The target is HicA, a bacterial toxin, and the binder is a nanobody. The site is a largely hydrophobic helical surface bordered by polar residues and loops.

Target sequence: MSQPIFQQLQHGQELSFNEVQRLIGQLGFRQVSLSRLHFIYAHDKVRELLSLQNADGKVKSWQLRQILYLVQKYQLEEV

Starting nanobody: QVQLQESGGGLVQAGGSLRLSCAASGSVTRIVLATWYRQAPGKQREWVATMFAEVLKRYASSVEGRFTLSRDNAKNTVYLQMNSLKPEDTAVYYCNLLHKGTQYWGQGTQVTVSS

Structure prediction before any mutation:
């Protein structure tokens, strides 16, 4: 995966949980479960479940890498 | 397989505006992740702005507040609206698209800002 593009997406700013939640919604993920701090999402074209963790209103970089990975692997588009 | 065409560059006086376009064609159905870079003579290429869908837009500190990303999905085109241009914005601007694990680049469009 292209690290420079990922780094640039995060450059100079922290990513809020709400922004990422809206992003994956626009990509067609839907929430299918909630357990305390873990929001679980599914997508009709994606075999993996996506787990998102709200870390004091923020999202960790590995979660963004996973989202980008799934977008590329399954050629996801905005809905 | 994917071809990018930048356009909209030109000569403009300081304080002026330009809108750059990055049109994608070929096997791309929708632009999801697009990035603008620029390179001035004798300098390293630098990041300008990145759009991930419509919700995540990030800008280099040197252009934040002056440049705005947008997209037209019907035309498979990403735009960079550049306002309040300064001589230090003079560079060749490149569009980059990440599609199916591959980065694609346009040939660039020249922006020249005169005093």
């Amino acid at each position: 995966m292209s690290q420079p593009i990922f780094q640039q997406l995060q450059h100079g700013q922290e990513l809020s949980f709400n922004e990422v939640q809206r992003l994956i919604g626009q990509l067609g993920f839907r929430q299918v479960s909630l357990s305390r701090l873990h929001f679980i999402y599914a997508h009709d074209k994606v075999r993996e479940l996506l787990s998102l963790q709200n870390a004091d209103g923020k999202v960790k970089s590995w979660q963004l890498r996973q989202i980008l990975y799934l977008v590329q692997k399954y050629q996801l588009e905005e809905v | 397989q994917v071809q990018l065409q930048e356009s909209g560059g030109g000569l403009v006086q300081a304080g002026g505006s330009l809108r750059l376009s990055c049109a994608a064609s070929g096997s791309v159905t929708r632009i999801v992740l697009a990035t603008w870079y620029r390179q001035a003579p004798g300098k390293q290429r630098e990041w300008v702005a990145t759009m991930f869908a419509e919700v995540l837009k990030r800008y280099a500190s040197s252009v934040e507040g002056r440049f705005t990303l947008s997209r037209d999905n019907a035309k498979n085109t990403v735009y960079l609206q550049m306002n309040s241009l300064k001589p230090e914005d003079t560079a060749v601007y490149y569009c980059n698209l990440l599609h199916k694990g591959t980065q694609y680049w346009g040939q660039g469009t020249q922006v020249t800002v005169s005093s």

All structures and binding effects here come from computer models and are not experimental results. Numbering is sequential along each chain, without antibody conventions. Substitutions are always in the nanobody, and each mutant is compared with the parent sequence, the best design so far.

In the nanobody's CDR1, L33 rests against target I5, while V55 in CDR2 meets target R22, L23 and Q26. What follows from L to S at position 33 and V to T at position 55?

Prediction: Binding is greatly reduced, and no reliable complex emerges. Both substitutions add polarity at nonpolar contacts, so either could be responsible.

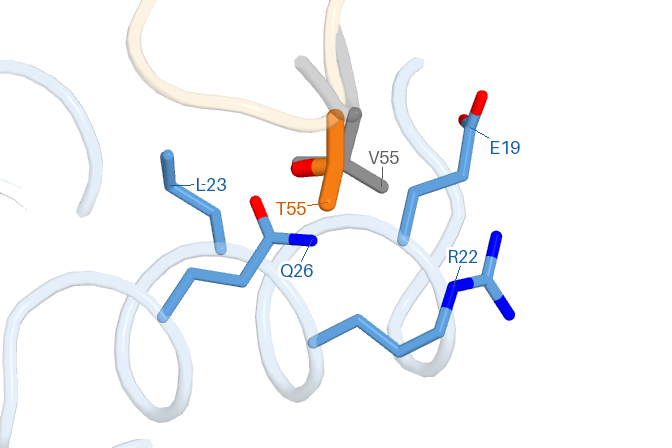
V to T at position 55 on the parent pose, near target R22, L23 and Q26, with the old side chain gray, the new orange and target residues blue. Only one of the repeated predictions is pictured each time, with dashes for its possible hydrogen bonds; the text counts only contacts that most of the models share.

A53 in CDR2 touches target E78. How does A to V at position 53 fare?

Prediction: The mutant ranks higher and becomes the parent sequence. V53 keeps E78 and also reaches target L23, Q26 and L27, probably filling space that alanine leaves empty.

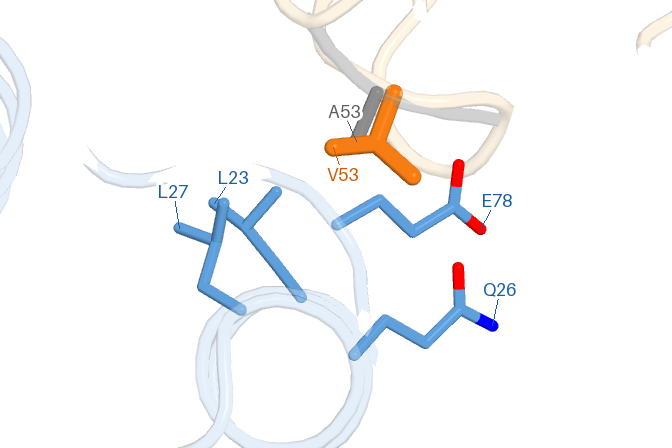
A to V at position 53, with target L23, Q26, L27 and E78.

F52 in CDR2 now nestles among target L9, L23, L27, I67, L68 and V71, and V55 meets target E19, R22 and L23. What about F to D at position 52 with V to H at position 55?

Prediction: The pair is predicted to weaken binding severely, leaving the pose uncertain. Burying a charge in a hydrophobic pocket is usually costly, though H55 may contribute.

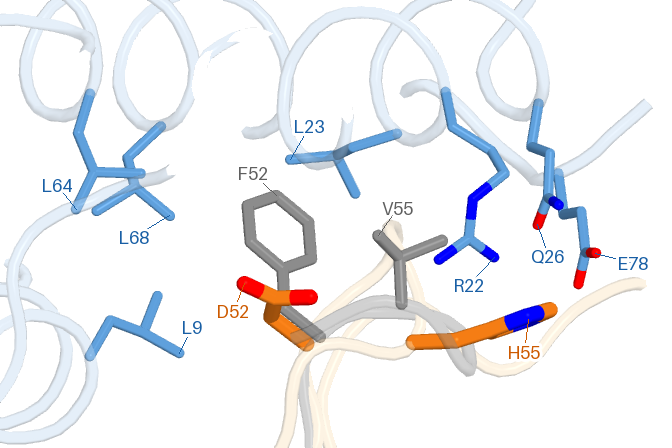
F to D at position 52 and V to H at position 55 on the parent pose, near target L9, R22 and L23.

R30 in CDR1 lies against target E78. What happens with R to H at position 30 and F to Y at position 52, in the hydrophobic pocket?

Prediction: This mutant ranks far lower and has no dependable pose. The tyrosine hydroxyl may lack a partner, or losing arginine beside an acidic loop may hurt.

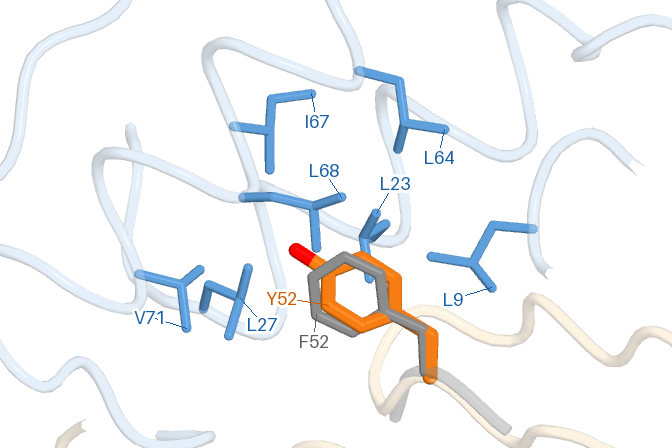
F to Y at position 52 on the parent pose, among target L9, L23 and L68.

V32 in CDR1 touches target E77, and V55 sits by target E19, R22 and L23. What comes of V to K at position 32 and V to Y at position 55?

Prediction: Binding falls sharply, with no convincing arrangement of the chains. Although lysine could complement E77, either larger side chain might crowd the interface.

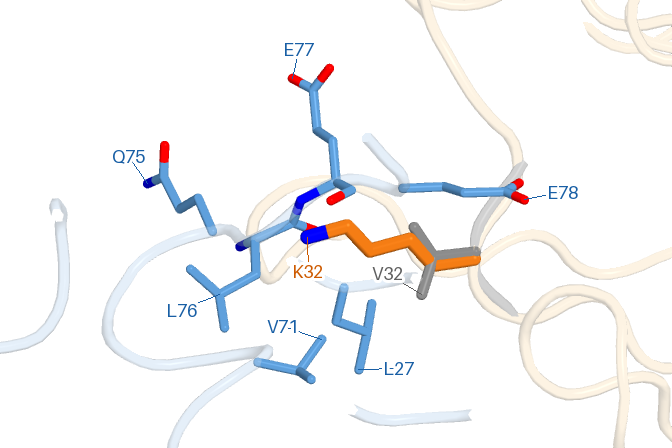
V to K at position 32 on the parent pose, near target E77 and E78.

With R30 against target E78 and F52 in the pocket, what is the effect of R to G at position 30 and F to W at position 52?

Prediction: Binding is reduced. G30 only grazes E78, W52 contacts just target L23, L64 and L68, and the nanobody's Y37 and W47 lose hydrogen bonds to target Q8. The larger ring may fit awkwardly, but its effect is not isolated.

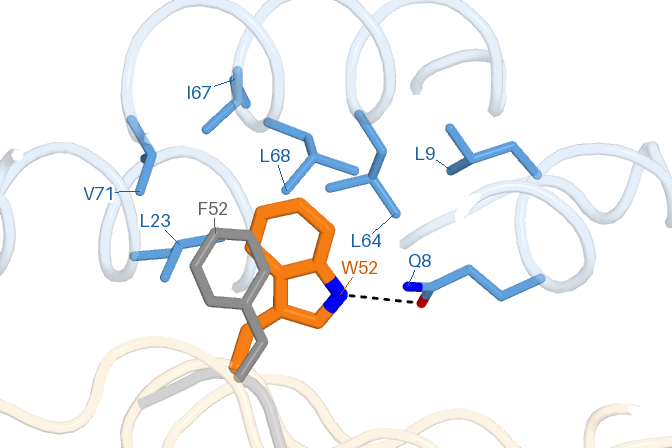
F to W at position 52, with target L23, L64 and L68.

In CDR2, T50 hydrogen bonds to target Q8 and touches L9, while R58 hydrogen bonds to target Q13 and the L9 backbone. How do T to L at position 50 and R to S at position 58 compare?

Prediction: They are predicted to diminish binding greatly, and no pose is well supported. Leucine has no hydroxyl and serine has little reach, so those bonds are probably lost.

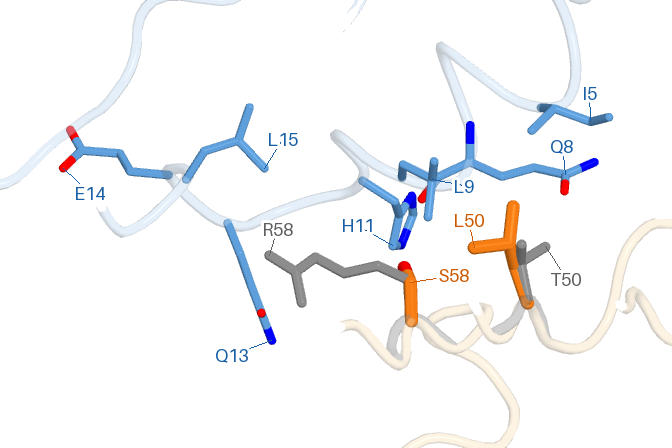
T to L at position 50 and R to S at position 58 on the parent pose, near target Q8, L9 and Q13.

V53 contacts target L23, Q26, L27 and E78, and K100 in CDR3 leans on target Q75. What do V to L at position 53 and K to N at position 100 do?

Prediction: The mutant ranks lower. The nanobody shifts, both new residues make only glancing contacts, and its T29 and V32 leave target E77. Leucine may overfill the space, though N100 could also matter.

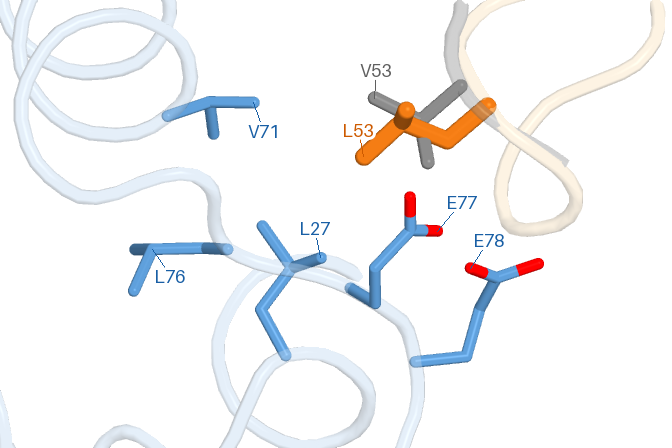
V to L at position 53, with the parent overlaid on the new pose, near target L27, V71 and E78.

F52 fills the pocket around target L9, L23 and L68. What does F to S at position 52 do by itself?

Prediction: Binding is much reduced, and the complex cannot be placed reliably. Small, polar serine probably leaves the pocket empty, marking F52 as an anchor.

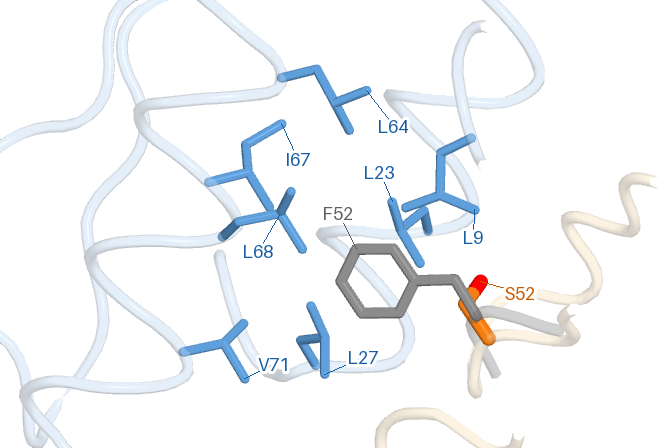
F to S at position 52 on the parent pose, among target L9, L23 and L68.

T29 in CDR1 hydrogen bonds to target E77, and V55 meets target E19, R22 and L23. What about T to V at position 29 with V to H at position 55?

Prediction: This pair ranks far lower, without a trustworthy pose. Valine cannot make the E77 bond and histidine may be too bulky, but the effects cannot be separated.

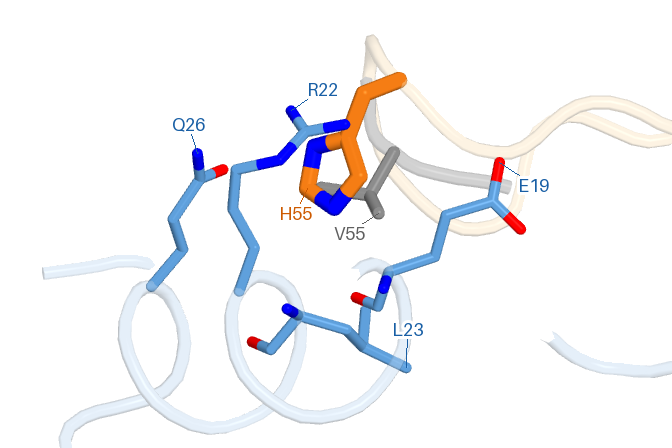
V to H at position 55 on the parent pose, near target E19, R22 and L23.

T50 bonds to target Q8, and K100 touches target Q75. How do T to F at position 50 and K to E at position 100 fare?

Prediction: Binding drops steeply, and no clear pose forms. The ring may crowd target Q8 and L9, or the new negative charge may be unwelcome near the target's acidic tail.

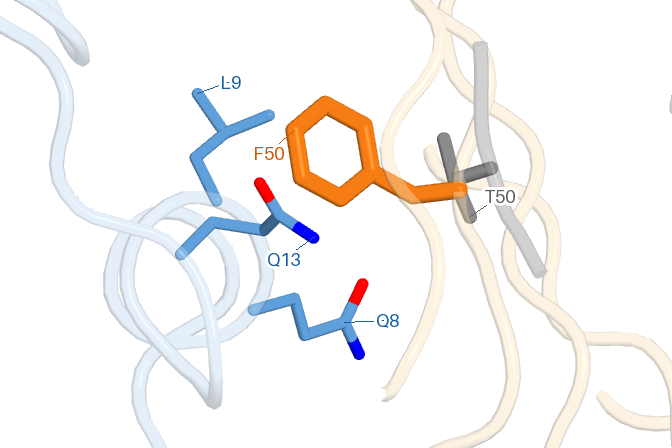
T to F at position 50, with target Q8, L9 and Q13.

L33 rests on target I5. What follows from L to W at position 33?

Prediction: This substitution alone is predicted to weaken binding greatly, leaving the pose unresolved. Tryptophan is hydrophobic but probably too large here.

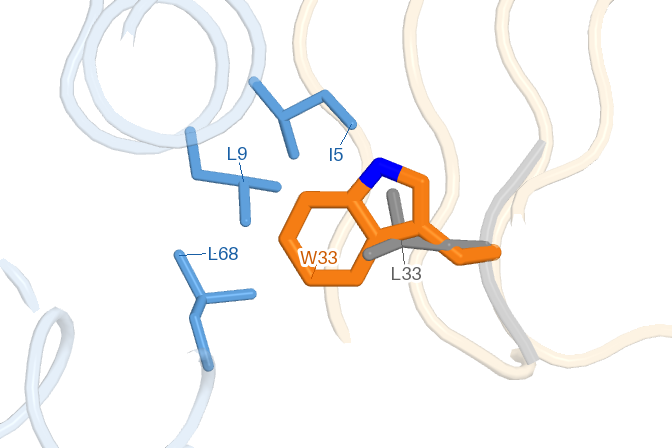
L to W at position 33 on the parent pose, near target I5, L9 and L68.

Neither E54 in CDR2 nor Q103 in CDR3 makes lasting contact with the target. What comes of E to D at position 54 and Q to N at position 103?

Prediction: Binding is greatly improved, and both substitutions enter the parent sequence. D54 hydrogen bonds to target Q26, despite the like charge of target E78 nearby, while N103 still makes no lasting contact. The new bond is a plausible explanation, but neither substitution is tested alone.

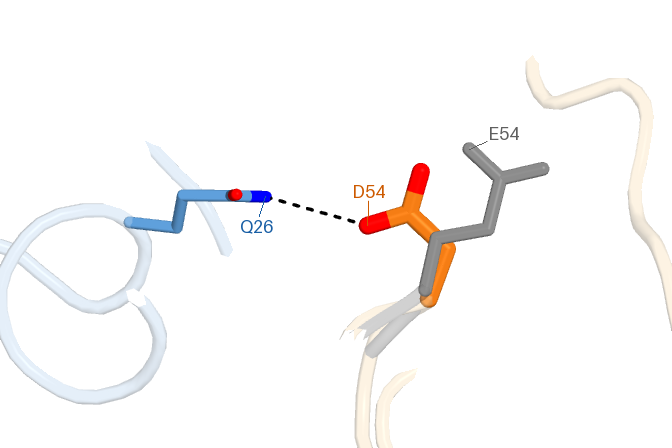
E to D at position 54, with target Q26.

L56 in CDR2 lies against target L15, E19 and L23. What is the effect of L to F at position 56?

Prediction: The mutant ranks far lower. F56 keeps those neighbors and adds target L64, and the nanobody's R58 gains a salt bridge to target E19. The contacts do not explain the loss, though the rigid ring may strain the fit.

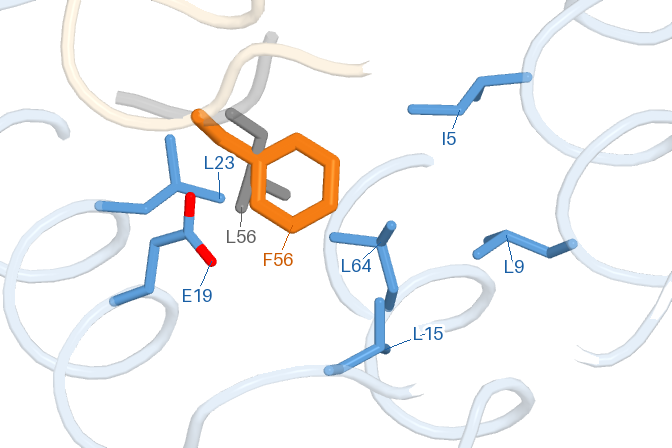
L to F at position 56, with target L15, E19, L23 and L64.

F52 occupies the pocket, and L98 in CDR3 touches target I5. What happens with F to L at position 52 and L to I at position 98?

Prediction: Binding is reduced. I98 retains I5, but L52 reaches only target L9 and L23, and the nanobody's D54 loses its bond to target Q26. An underfilled pocket is the likelier cause, though I98 is not cleared.

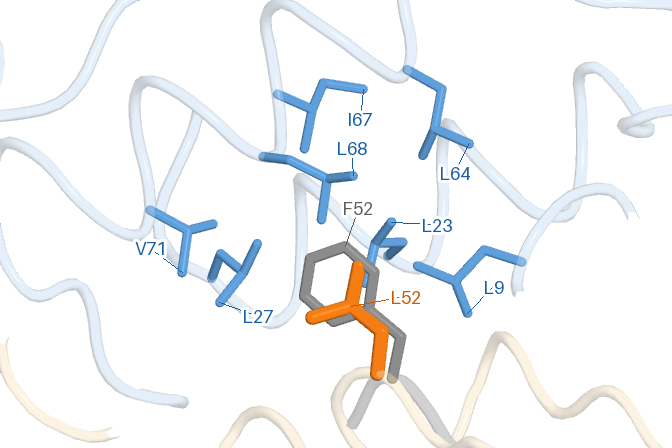
F to L at position 52, with target L9, L23 and L68.

Starting again from L98 against target I5, what does L to E at position 98 do?

Prediction: It is predicted to diminish binding sharply. The pose moves, E98 only brushes target Q3, L68 and Q72, and the nanobody's Y37 and T50 lose their bonds to target Q8. A carboxylate probably suits this nonpolar patch poorly.

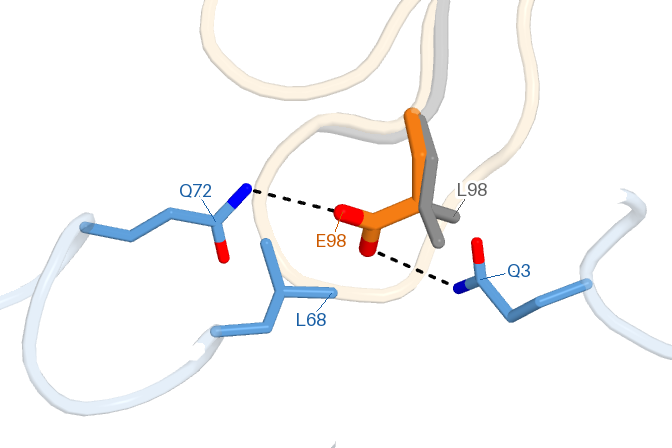
L to E at position 98, with the parent overlaid on the new pose, near target Q3, L68 and Q72.

V55 meets target E19, R22 and L23, while R58 lies along target Q8, L9 and Q13, bonding to the L9 backbone. What about V to S at position 55 with R to H at position 58?

Prediction: Binding is far weaker, with no credible pose. Serine offers less nonpolar surface and histidine less reach, and either may matter.

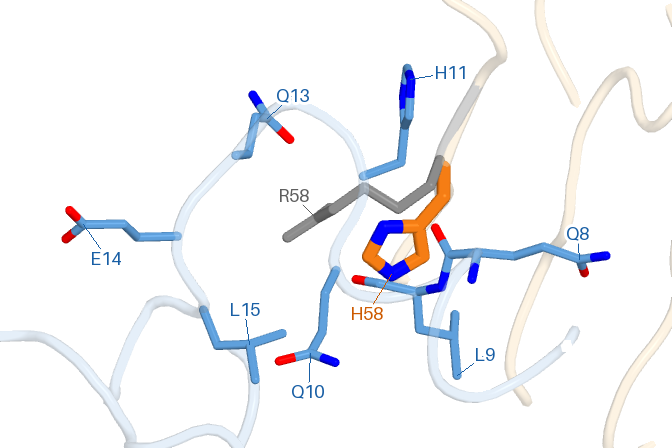
R to H at position 58 on the parent pose, near target Q8, L9 and Q13.

In CDR1, L33 contacts target I5 and L68, and T35 grazes target Q8. How do L to Y at position 33 and T to D at position 35 fare?

Prediction: The mutant ranks much lower. In a shifted pose, Y33 hydrogen bonds to target Q3 and D35 skims target Q3 and P4, while the nanobody's Y37 and T50 lose their bonds to target Q8. Added bulk or charge may displace the nanobody.

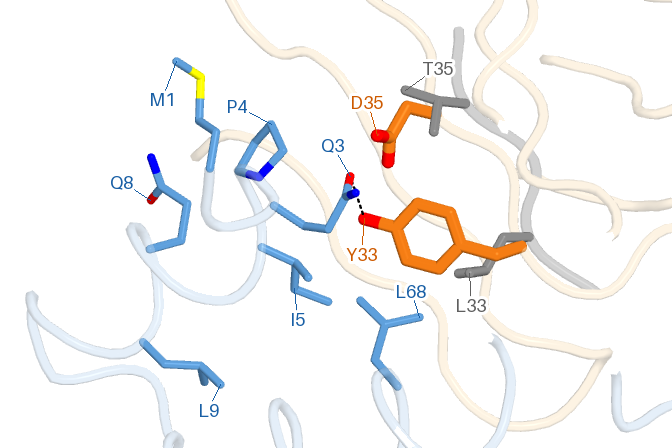
L to Y at position 33 and T to D at position 35, with target Q3, P4, I5 and Q8.

The best design carries A to V at position 53, E to D at position 54 and Q to N at position 103. It ranks far higher than the start, with a confidently modelled interface.

Final nanobody: QVQLQESGGGLVQAGGSLRLSCAASGSVTRIVLATWYRQAPGKQREWVATMFVDVLKRYASSVEGRFTLSRDNAKNTVYLQMNSLKPEDTAVYYCNLLHKGTNYWGQGTQVTVSS

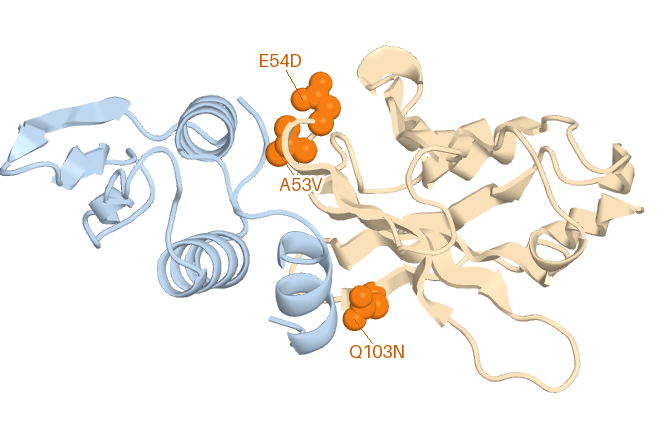
The final complex, with the target pale blue, the nanobody pale orange and the substituted side chains as orange spheres.

Against HicA, the predictions favor a closely fitted hydrophobic center. Nanobody F52 fills the pocket formed by target L9, L23, L27, I67, L68 and V71, with V53 beside it. Leucines suit positions 33 and 98, against target I5, and position 56, against target L15 and L23. V55 is also best kept, although it is only changed alongside other positions.

Around this center, the predictions favor hydrogen bonds from nanobody Y37, W47 and T50 to target Q8, from R58 to the target L9 backbone, and from D54 to target Q26. Nanobody R30 and R71 complement the acidic target E78. The changes to avoid are large aromatic rings at positions 33 and 56, a small polar residue at 52 and an acidic one at 98.